# A helical minibinder against a Streptomyces phosphoesterase domain protein

The target, a calcineurin-like phosphoesterase C-terminal domain-containing protein from Streptomyces: MANLTRRVRFGAEVGYHSFCLQESDDAALPVPYPDDSVFGQFLTLFPGRIDIFSAGHTHTAAVTVDVWDGRPPDEGRGKWDEYAEGEYVSTSGIVAVWSMSLGRTEQDIPLSDGAGRWHVQVHSAGRSEAERLSAETGSADGVERYLVRFWPAE

The starting design, an 88-residue minibinder: SRISRAQKEQIKRLFKKFLGRRSKLSDRVTDQFVLSIGKATASEVDPDDDEDWEYLEEMLEILEPELRSRRSKAAFKRLVRAAEERRR

Here is the predicted structure of the unmutated complex.
């Protein structure tokens, strides 16, 4: 049975539909503009970087990040509008939150005490409402929600 | 137009926040931010809308001086060229 070892909750500042989680070691960050980046793709993974595409243009999304010691229980798909999964390689074992206007924020998410390979799942809900509200009023704070889950790949 | 006036103003506010913090940011993080904004702006403008293209040109002019590395400047030039090719 897998156990939840850490839960972090925060508001992610979204600009141009974008926010990301990145390796905390600045030397391990990917090139700032990878040739294979895809605007509009819900989840895009690079070495040291996890890019997430929000349905709201510019707002604050509510994000929960869970770290598990093994594969977590399924989240029941009826709650979520979008879902994606991939693998992430960390060199430091710590992921930082990146914000469009602030750059690397002070929010860190410890995964482990060093390098590791991780499964990452991203779930999102409230996407249509966030899109509508951000376009109409300029704000949809807390409407679009994310559950991001990490567990060791090997 | 694919970008409302309100959305253009929101992005300008985000850029002002960035400018207030840029002296505290590494070259890599700064270049990442600038290229991300440039790519997003270019992707969202309507190639047939003159106001959108004026906005893009304005943003690219403001963004280019903030780039720090040679690799990022080269990536920015490719971004500009790709955007201009869409206009035709």
């Amino acid at each position: 049975m897998a156990n939840l070892t850490r839960r972090v909750r925060f508001g992610a500042e979204v600009g141009y539909h974008s926010f990301c989680l990145q390796e905390s070691d600045d030397a391990a960050l990917p090139v700032p503009y990878p040739d294979d980046s895809v605007f509009g793709q819900f989840l895009t993974l690079f070495p040291g970087r996890i890019d997430i595409f929000s349905a709201g243009h510019t707002h604050t999304a509510a994000v929960t990040v869970d770290v598990w010691d093994g594969r977590p229980p399924d989240e029941g798909r009826g709650k979520w509008d979008e879902y994606a999964e991939g693998e992430y390689v960390s060199t430091s074992g710590i992921v930082a939150v990146w914000s469009m206007s602030l750059g690397r924020t002070e929010q860190d998410i410890p995964l482990s005490d060093g390098a590791g390979r991780w499964h990452v799942q991203v779930h999102s809900a409230g996407r249509s409402e966030a899109e509508r509200l951000s376009a109409e009023t300029g704000s949809a704070d807390g409407v679009e929600r994310y559950l991001v889950r990490f567990w060791p790949a090997e | 137009s694919r970008i409302s006036r309100a959305q253009k103003e929101q992005i300008k506010r985000l850029f002002k926040k960035f400018l207030g913090r840029r002296s505290k940011l590494s070259d890599r993080v700064t270049d990442q931010f600038v290229l991300s904004i440039g790519k997003a702006t270019a992707s969202e403008v309507d190639p047939d809308d003159d106001e959108d293209w004026e906005y893009l040109e304005e943003m690219l002019e403001i963004l280019e001086p903030e780039l720090r590395s040679r690799r990022s400047k080269a990536a920015f030039k490719r971004l500009v060229r790709a955007a201009e090719e869409r206009r035709r």

The site consisted mostly of loops. Target Tyr16, His57 and Thr58 formed one side, near the acidic Glu13 and Asp141. Trp98 and the loop from Met100 to Arg104 occupied the middle, and the stretch from Asp26 to Asp35 formed the other side. The binder covered this surface mainly with helices 1 and 2.

All structures and outcomes here were computed, with each substitution's effect deduced from a predicted complex rather than measured. Every variant was made from, and compared with, the current lead, the best design up to that point.

## Helices 4 and 2

A75E placed an acid on binder helix 4, where Ala75 had made no consistent contact with the target. The variant was predicted to bind much more weakly than the starting design. No reliable bound arrangement emerged, so contacts offered no explanation. A large, charged side chain may have disturbed the binder's own helix packing.

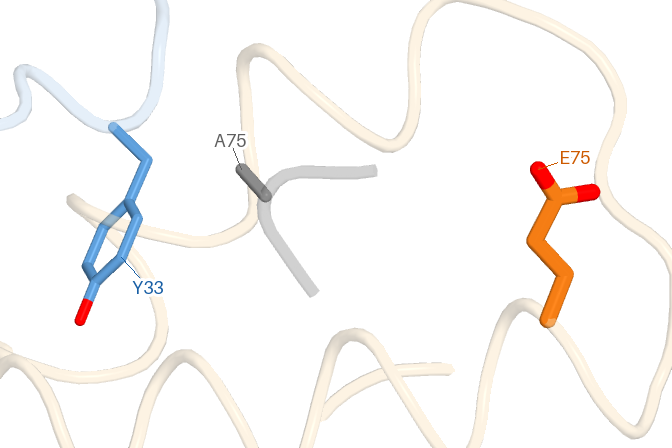
A75E near target Tyr33, with the variant laid onto the earlier design's pose, the old side chain in gray, the new one in orange and target residues in blue. Dashes in these pictures mark polar contacts in a single prediction; the discussion ignores those that don't recur across predictions.

V29T changed a helix 2 valine that rested against target Trp98. This variant was predicted to bind far more tightly and became the current lead. Thr29 only grazed Trp98, while binder Ile11 picked up target Thr58, shifts too modest to explain the gain. Threonine keeps valine's branched shape but trades a methyl for a hydroxyl, which may have suited a position close to target Asp26.

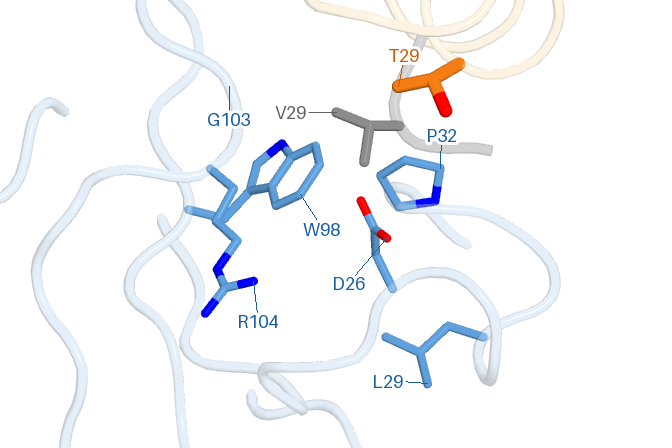
V29T amid target Asp26, Leu29, Pro32, Trp98, Gly103 and Arg104.

T29R+E44M replaced that threonine, with its light touch on Trp98, together with binder Glu44, which lay against target Tyr16 and hydrogen-bonded to His57. Predicted binding was weaker. Arg29 reached target Asp26, Leu29 and Trp98, and Met44 lay against Tyr16 and Phe39. However, the His57 hydrogen bond disappeared, as did the salt bridge from binder Lys17 to target Glu13. The added packing perhaps failed to repay these polar losses, though neither substitution was tested alone.

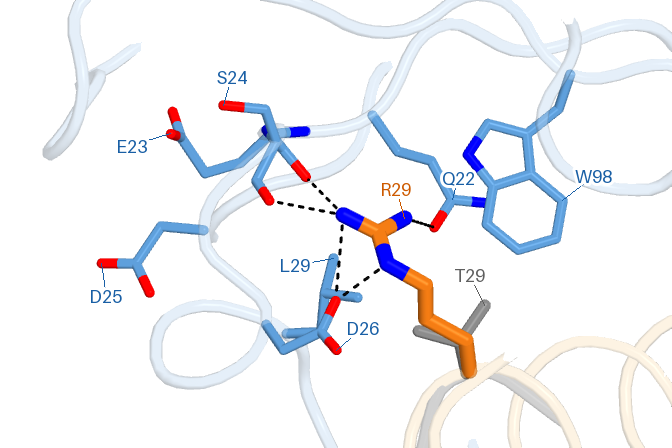
T29R near target Asp26, Leu29 and Trp98, with the old binder laid onto the new pose.

## The Tyr16 and Met100 patches

I11M+R21Y altered helix 1, where Ile11 touched target Tyr16, His57 and Thr58, and Arg21 leaned on target Leu102. The pair was predicted to bind about as tightly as the current lead and was not kept. Met11 exchanged His57 for Gly15, Tyr21 merely brushed Leu102, and binder Lys24 formed a salt bridge with target Glu106. Flexible methionine seemed a workable stand-in for isoleucine, although opposing effects could have cancelled.

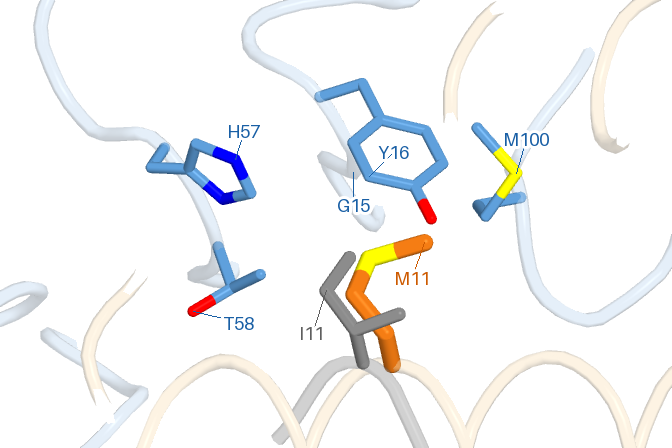
I11M beside target Gly15, Tyr16, His57, Thr58 and Met100.

In F33Y+E44L, the binder's Phe33, which sat on target Met100, acquired a hydroxyl, and its Glu44, the partner of Tyr16 and His57, became hydrophobic. The prediction was for much weaker binding, with no dependable model of the complex. Leucine cannot reproduce glutamate's hydrogen bond, and a tyrosine hydroxyl is costly to bury without a partner. Either substitution, or both, could have been responsible.

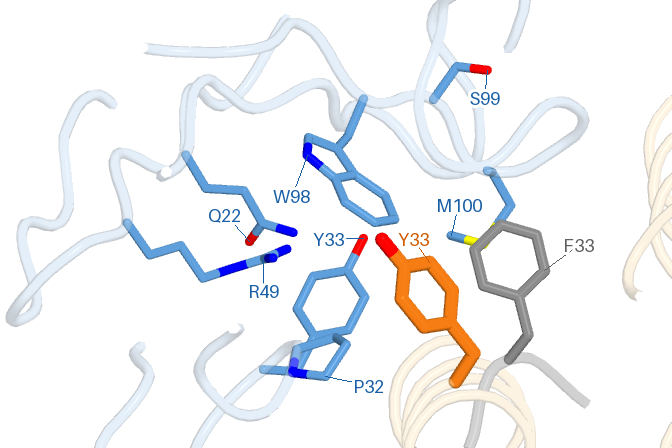
F33Y among target Pro32, Tyr33, Trp98, Ser99 and Met100.

F18A+Y55R removed two aromatic rings from the binder: Phe18 on helix 1, which contacted target Ser101, and Tyr55 on helix 3, which hydrogen-bonded to target Tyr16. This variant, too, was predicted to bind far more weakly. Neither new residue held a lasting contact, and binder Gln7 and Gln10 lost their packing around target His57, Thr58 and Gly138. Such distant losses suggested that one or both rings helped to position the helices.

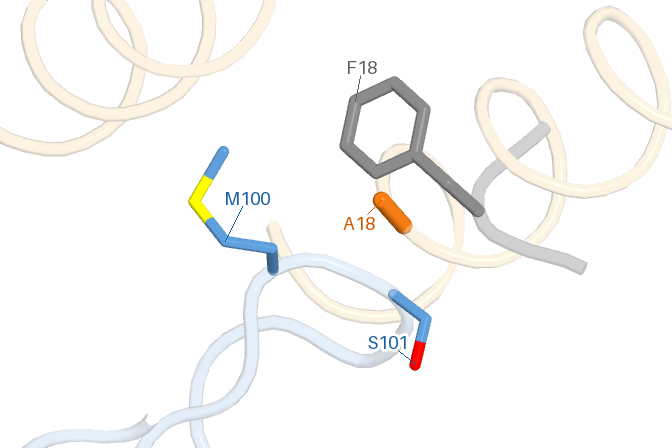
F18A near target Met100 and Ser101.

F33N put a small amide in place of the binder ring lying on target Met100. Modelled binding weakened. Asn33 scarcely reached Met100, binder Leu14 also left it, and Lys17 lost its salt bridge to target Glu13. New contacts from binder Phe18 and Arg21 to the target's Leu102–Arg104 segment did not compensate. The nonpolar methionine probably needed a broad hydrophobic partner.

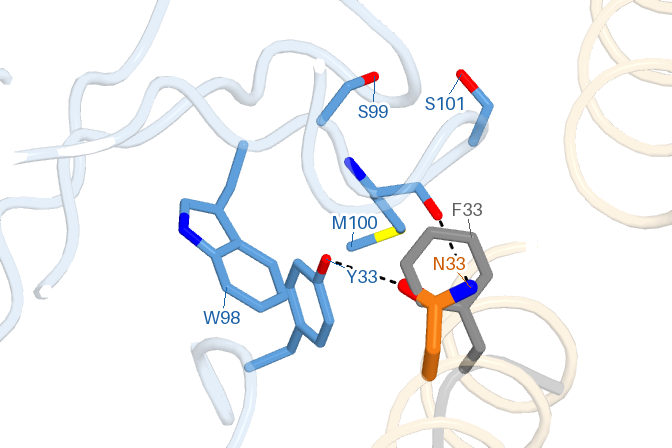
F33N facing target Tyr33, Trp98, Ser99, Met100 and Ser101.

F18L kept a hydrophobic residue where binder Phe18 had met target Ser101. The variant was predicted to bind more weakly. Leu18 made only glancing contact with target Met100, Ser101 and Gly103, suggesting that a flat ring covered this loop better than a shorter, branched chain.

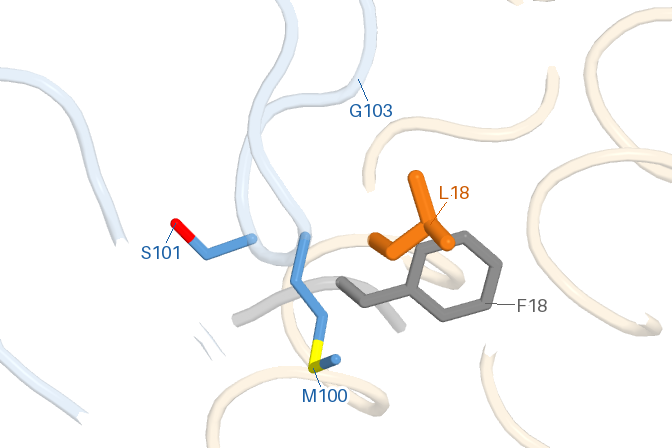
F18L beside target Met100, Ser101 and Gly103.

## The loops around Pro30 and Leu102

R28I replaced a helix 2 arginine that skimmed target Leu29, Pro30 and Val31. Much weaker binding was predicted. Ile28 settled against Val31 and binder Leu25 reached Trp98, but helix 1 lost contacts with target Gly138, Thr58 and Glu13. Arginine can donate hydrogen bonds to a loop's exposed carbonyls, as it had in the starting design, whereas isoleucine cannot. The light contact may therefore have understated its role.

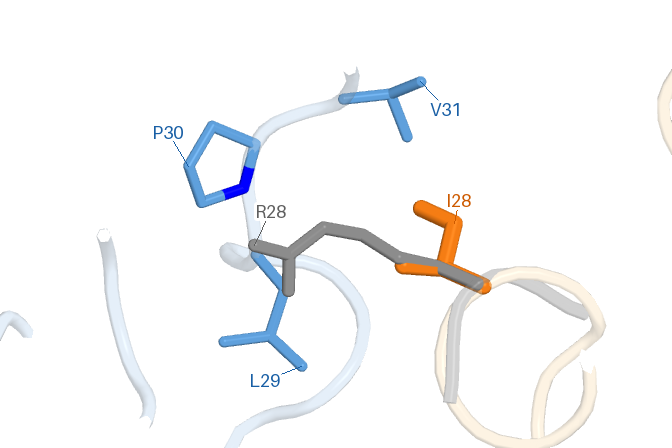
R28I against target Leu29, Pro30 and Val31, with the old binder laid onto the new pose.

R21N shortened the helix 1 side chain that leaned on target Leu102. The variant was expected to bind more weakly. Asn21 still touched Leu102 and added a hydrogen bond to the backbone of target Ser101, so the contacts did not account for the result. Asparagine's poor helix-forming tendency was one possible cause.

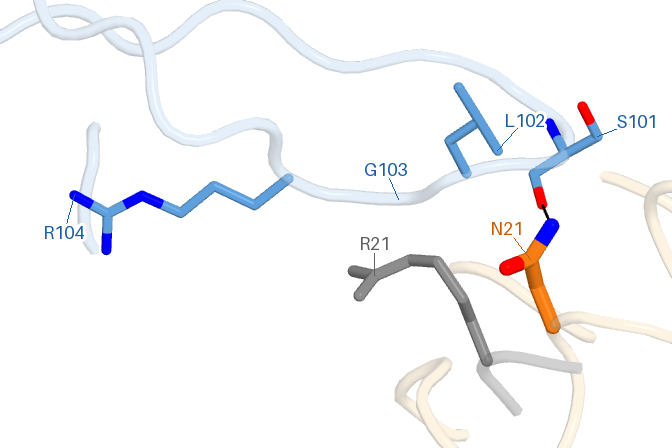
R21N beside target Ser101, Leu102, Gly103 and Arg104.

R28K+S36F changed both the binder arginine skimming target Leu29 to Val31 and binder Ser36, which touched target Tyr33. The model again pointed to weaker binding. Lys28 hydrogen-bonded to the Pro30 backbone, and Phe36 spread across target Tyr16, Tyr33 and Met100, but binder Tyr55 lost its hydrogen bond to Tyr16. The bulky ring may have crowded that region, or lysine may have been an imperfect substitute for arginine.

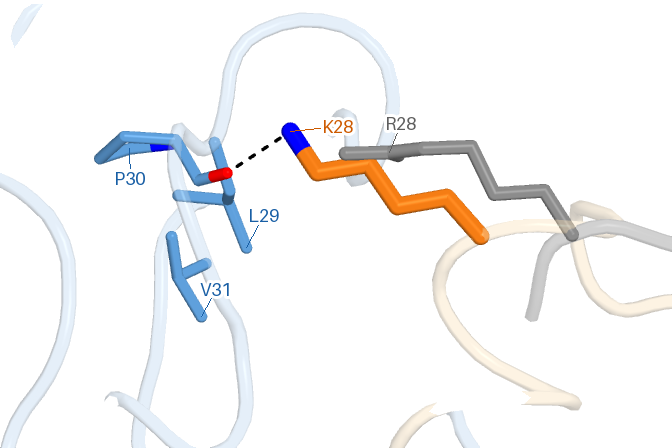
R28K beside target Leu29, Pro30 and Val31.

F18L+L25S revisited binder Phe18, the contact for target Ser101, and also changed Leu25, a binder loop residue that grazed target Gly103. Like F18L alone, the pair was predicted to bind more weakly than the current lead. Leu18 now met target Leu102 and Ser25 met Trp98, while binder Leu14 left Met100 and Lys17 left Glu13 and Ser101. Serine apparently did not make up for the missing ring.

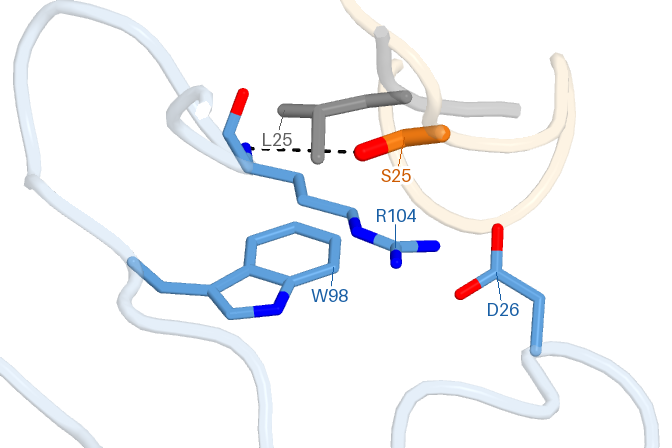
L25S near target Asp26, Trp98 and Arg104, with the old binder laid onto the new pose.

## The His57 side and the connecting loop

I11V trimmed a carbon from the binder residue touching target Tyr16, His57 and Thr58. Predicted binding was essentially unchanged, and the current lead stayed. Val11 retained only Tyr16, while binder Leu14 moved from target Met100 to Thr58. A neighbor thus seemed able to cover part of the vacated surface.

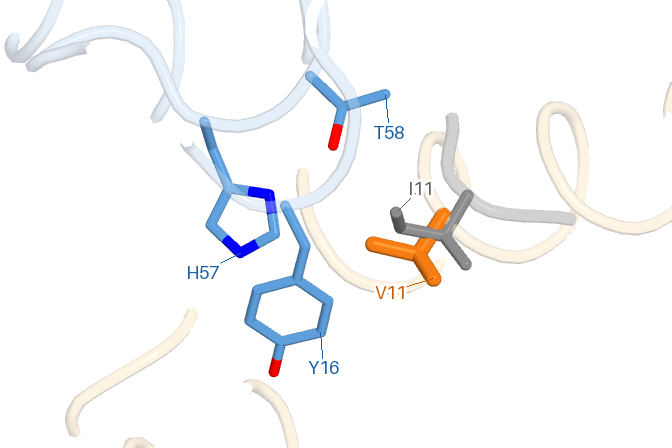
I11V beside target Tyr16, His57 and Thr58.

E44K reversed the charge of the binder glutamate that lay on target Tyr16 and hydrogen-bonded to His57. The variant was predicted to bind much more weakly. Lys44 turned to target His17 and Phe39, and binder Tyr55 lost its bond to Tyr16. Binder Gln10 formed new hydrogen bonds to target His57 and Ser134, without rescuing the design. Together with the methionine and leucine variants, this suggested that position 44 needed a hydrogen-bond acceptor for His57.

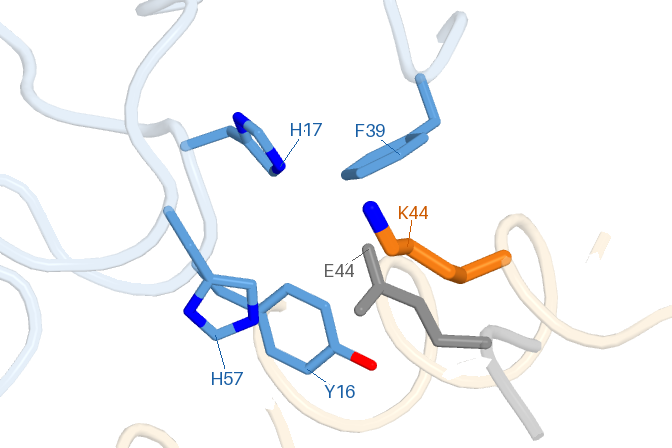
E44K among target Tyr16, His17, Phe39 and His57.

L25V shortened the loop residue between binder helices 1 and 2, which lightly touched target Gly103. The prediction showed no appreciable change in binding, and the substitution was not retained. Val25 brushed Gly103 and Arg104. Small packing gains elsewhere accompanied loss of the salt bridge between binder Lys17 and target Glu13. So marginal a contact probably depended little on exact shape.

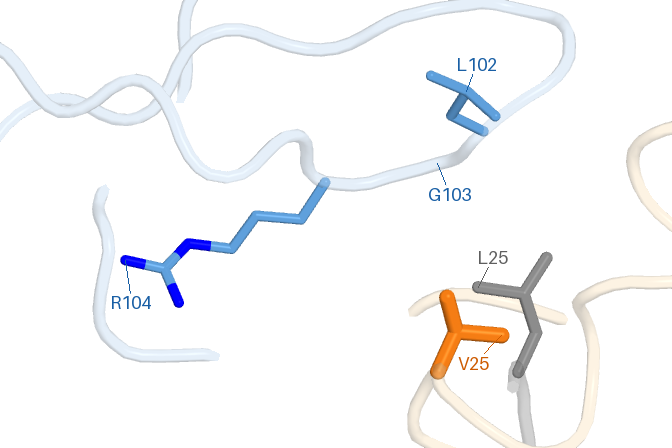
L25V near target Leu102, Gly103 and Arg104.

## The Glu13 and Tyr33 regions

Q10R+S36V changed both main helices. Binder Gln10 had touched target Thr58 and Gly138 and hydrogen-bonded to Ser139 and the Gly138 backbone, while Ser36 had touched target Tyr33. The variant was predicted to bind more tightly and became the current lead. Arg10 formed salt bridges with target Glu13 and Asp141, hydrogen-bonded to Thr60 and Ser139, and lay along Thr58 and His59. Val36 contacted target Tyr33, Asp35 and Met100. A long cation plausibly suited the acidic patch, and valine added nonpolar surface without phenylalanine's bulk, but their contributions could not be separated.

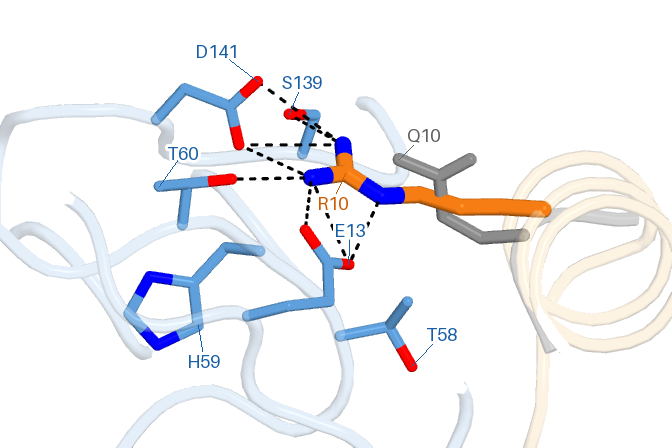
Q10R among target Glu13, Thr58, His59, Thr60, Ser139 and Asp141, with the old binder laid onto the new pose.

Q32L replaced a helix 2 glutamine that rested on target Tyr33 and hydrogen-bonded to its backbone. Far weaker binding was predicted. Leu32 preserved the packing but could not make the hydrogen bond, and distant contacts from binder Ile3 and Gln7 to target His57, Ser134 and Gly138 were lost. The amide may have helped to fix the orientation of the whole binder.

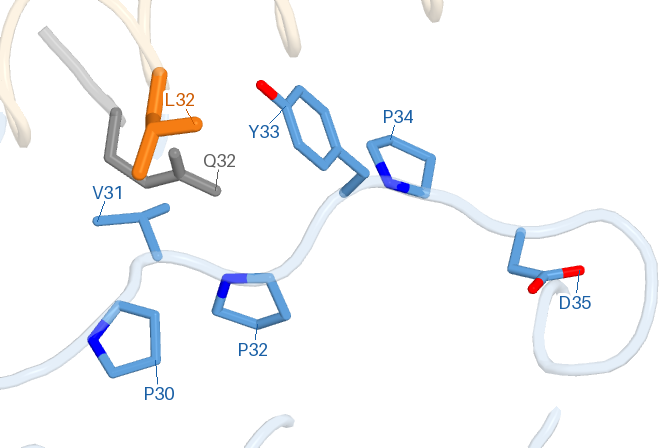
Q32L along the target loop from Pro30 to Asp35, including Tyr33.

## The complete interface

The best design overall carried Q10R+V29T+S36V: SRISRAQKERIKRLFKKFLGRRSKLSDRTTDQFVLVIGKATASEVDPDDDEDWEYLEEMLEILEPELRSRRSKAAFKRLVRAAEERRR

It was predicted to bind far more tightly than the starting design, through a confidently modelled interface. In this complex, binder Thr29 hydrogen-bonded to target Asp26 and touched Pro32 and Trp98, offering a plausible role for its hydroxyl.

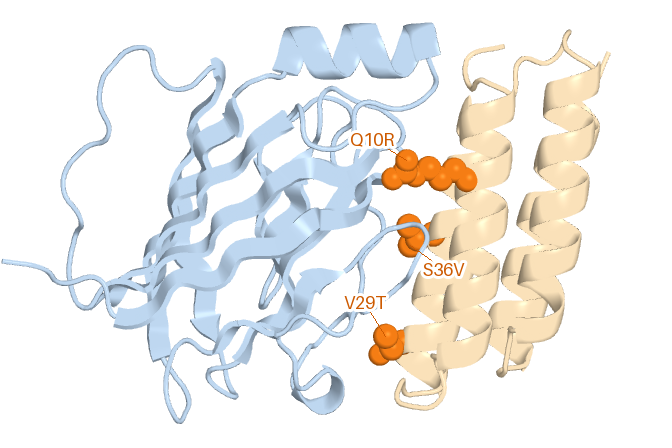
The whole final complex, with the target in pale blue, the binder in pale orange and side chains that differ from the start as orange spheres.

The predictions favored a hydrophobic center ringed by specific polar contacts. At the center, they favored binder phenylalanines at 33 and 18 against the target's Met100 loop. Around it, they favored threonine at 29 near target Asp26, arginine at 28 and glutamine at 32 for exposed loop backbone, and glutamate at 44 for target His57. Arginine at 10, facing target Glu13 and Asp141, and compact valine at 36 were favored as a pair. Binder Tyr55, bonded to target Tyr16, appeared worth keeping, while positions 11 and 25 tolerated conservative hydrophobic changes.

The predictions argued against shrinking the central rings, replacing polar anchors with hydrophobic side chains, reversing the charge at 44, or placing asparagine at 21 or glutamate at 75. Extra local contacts were seldom enough when established ones elsewhere were lost.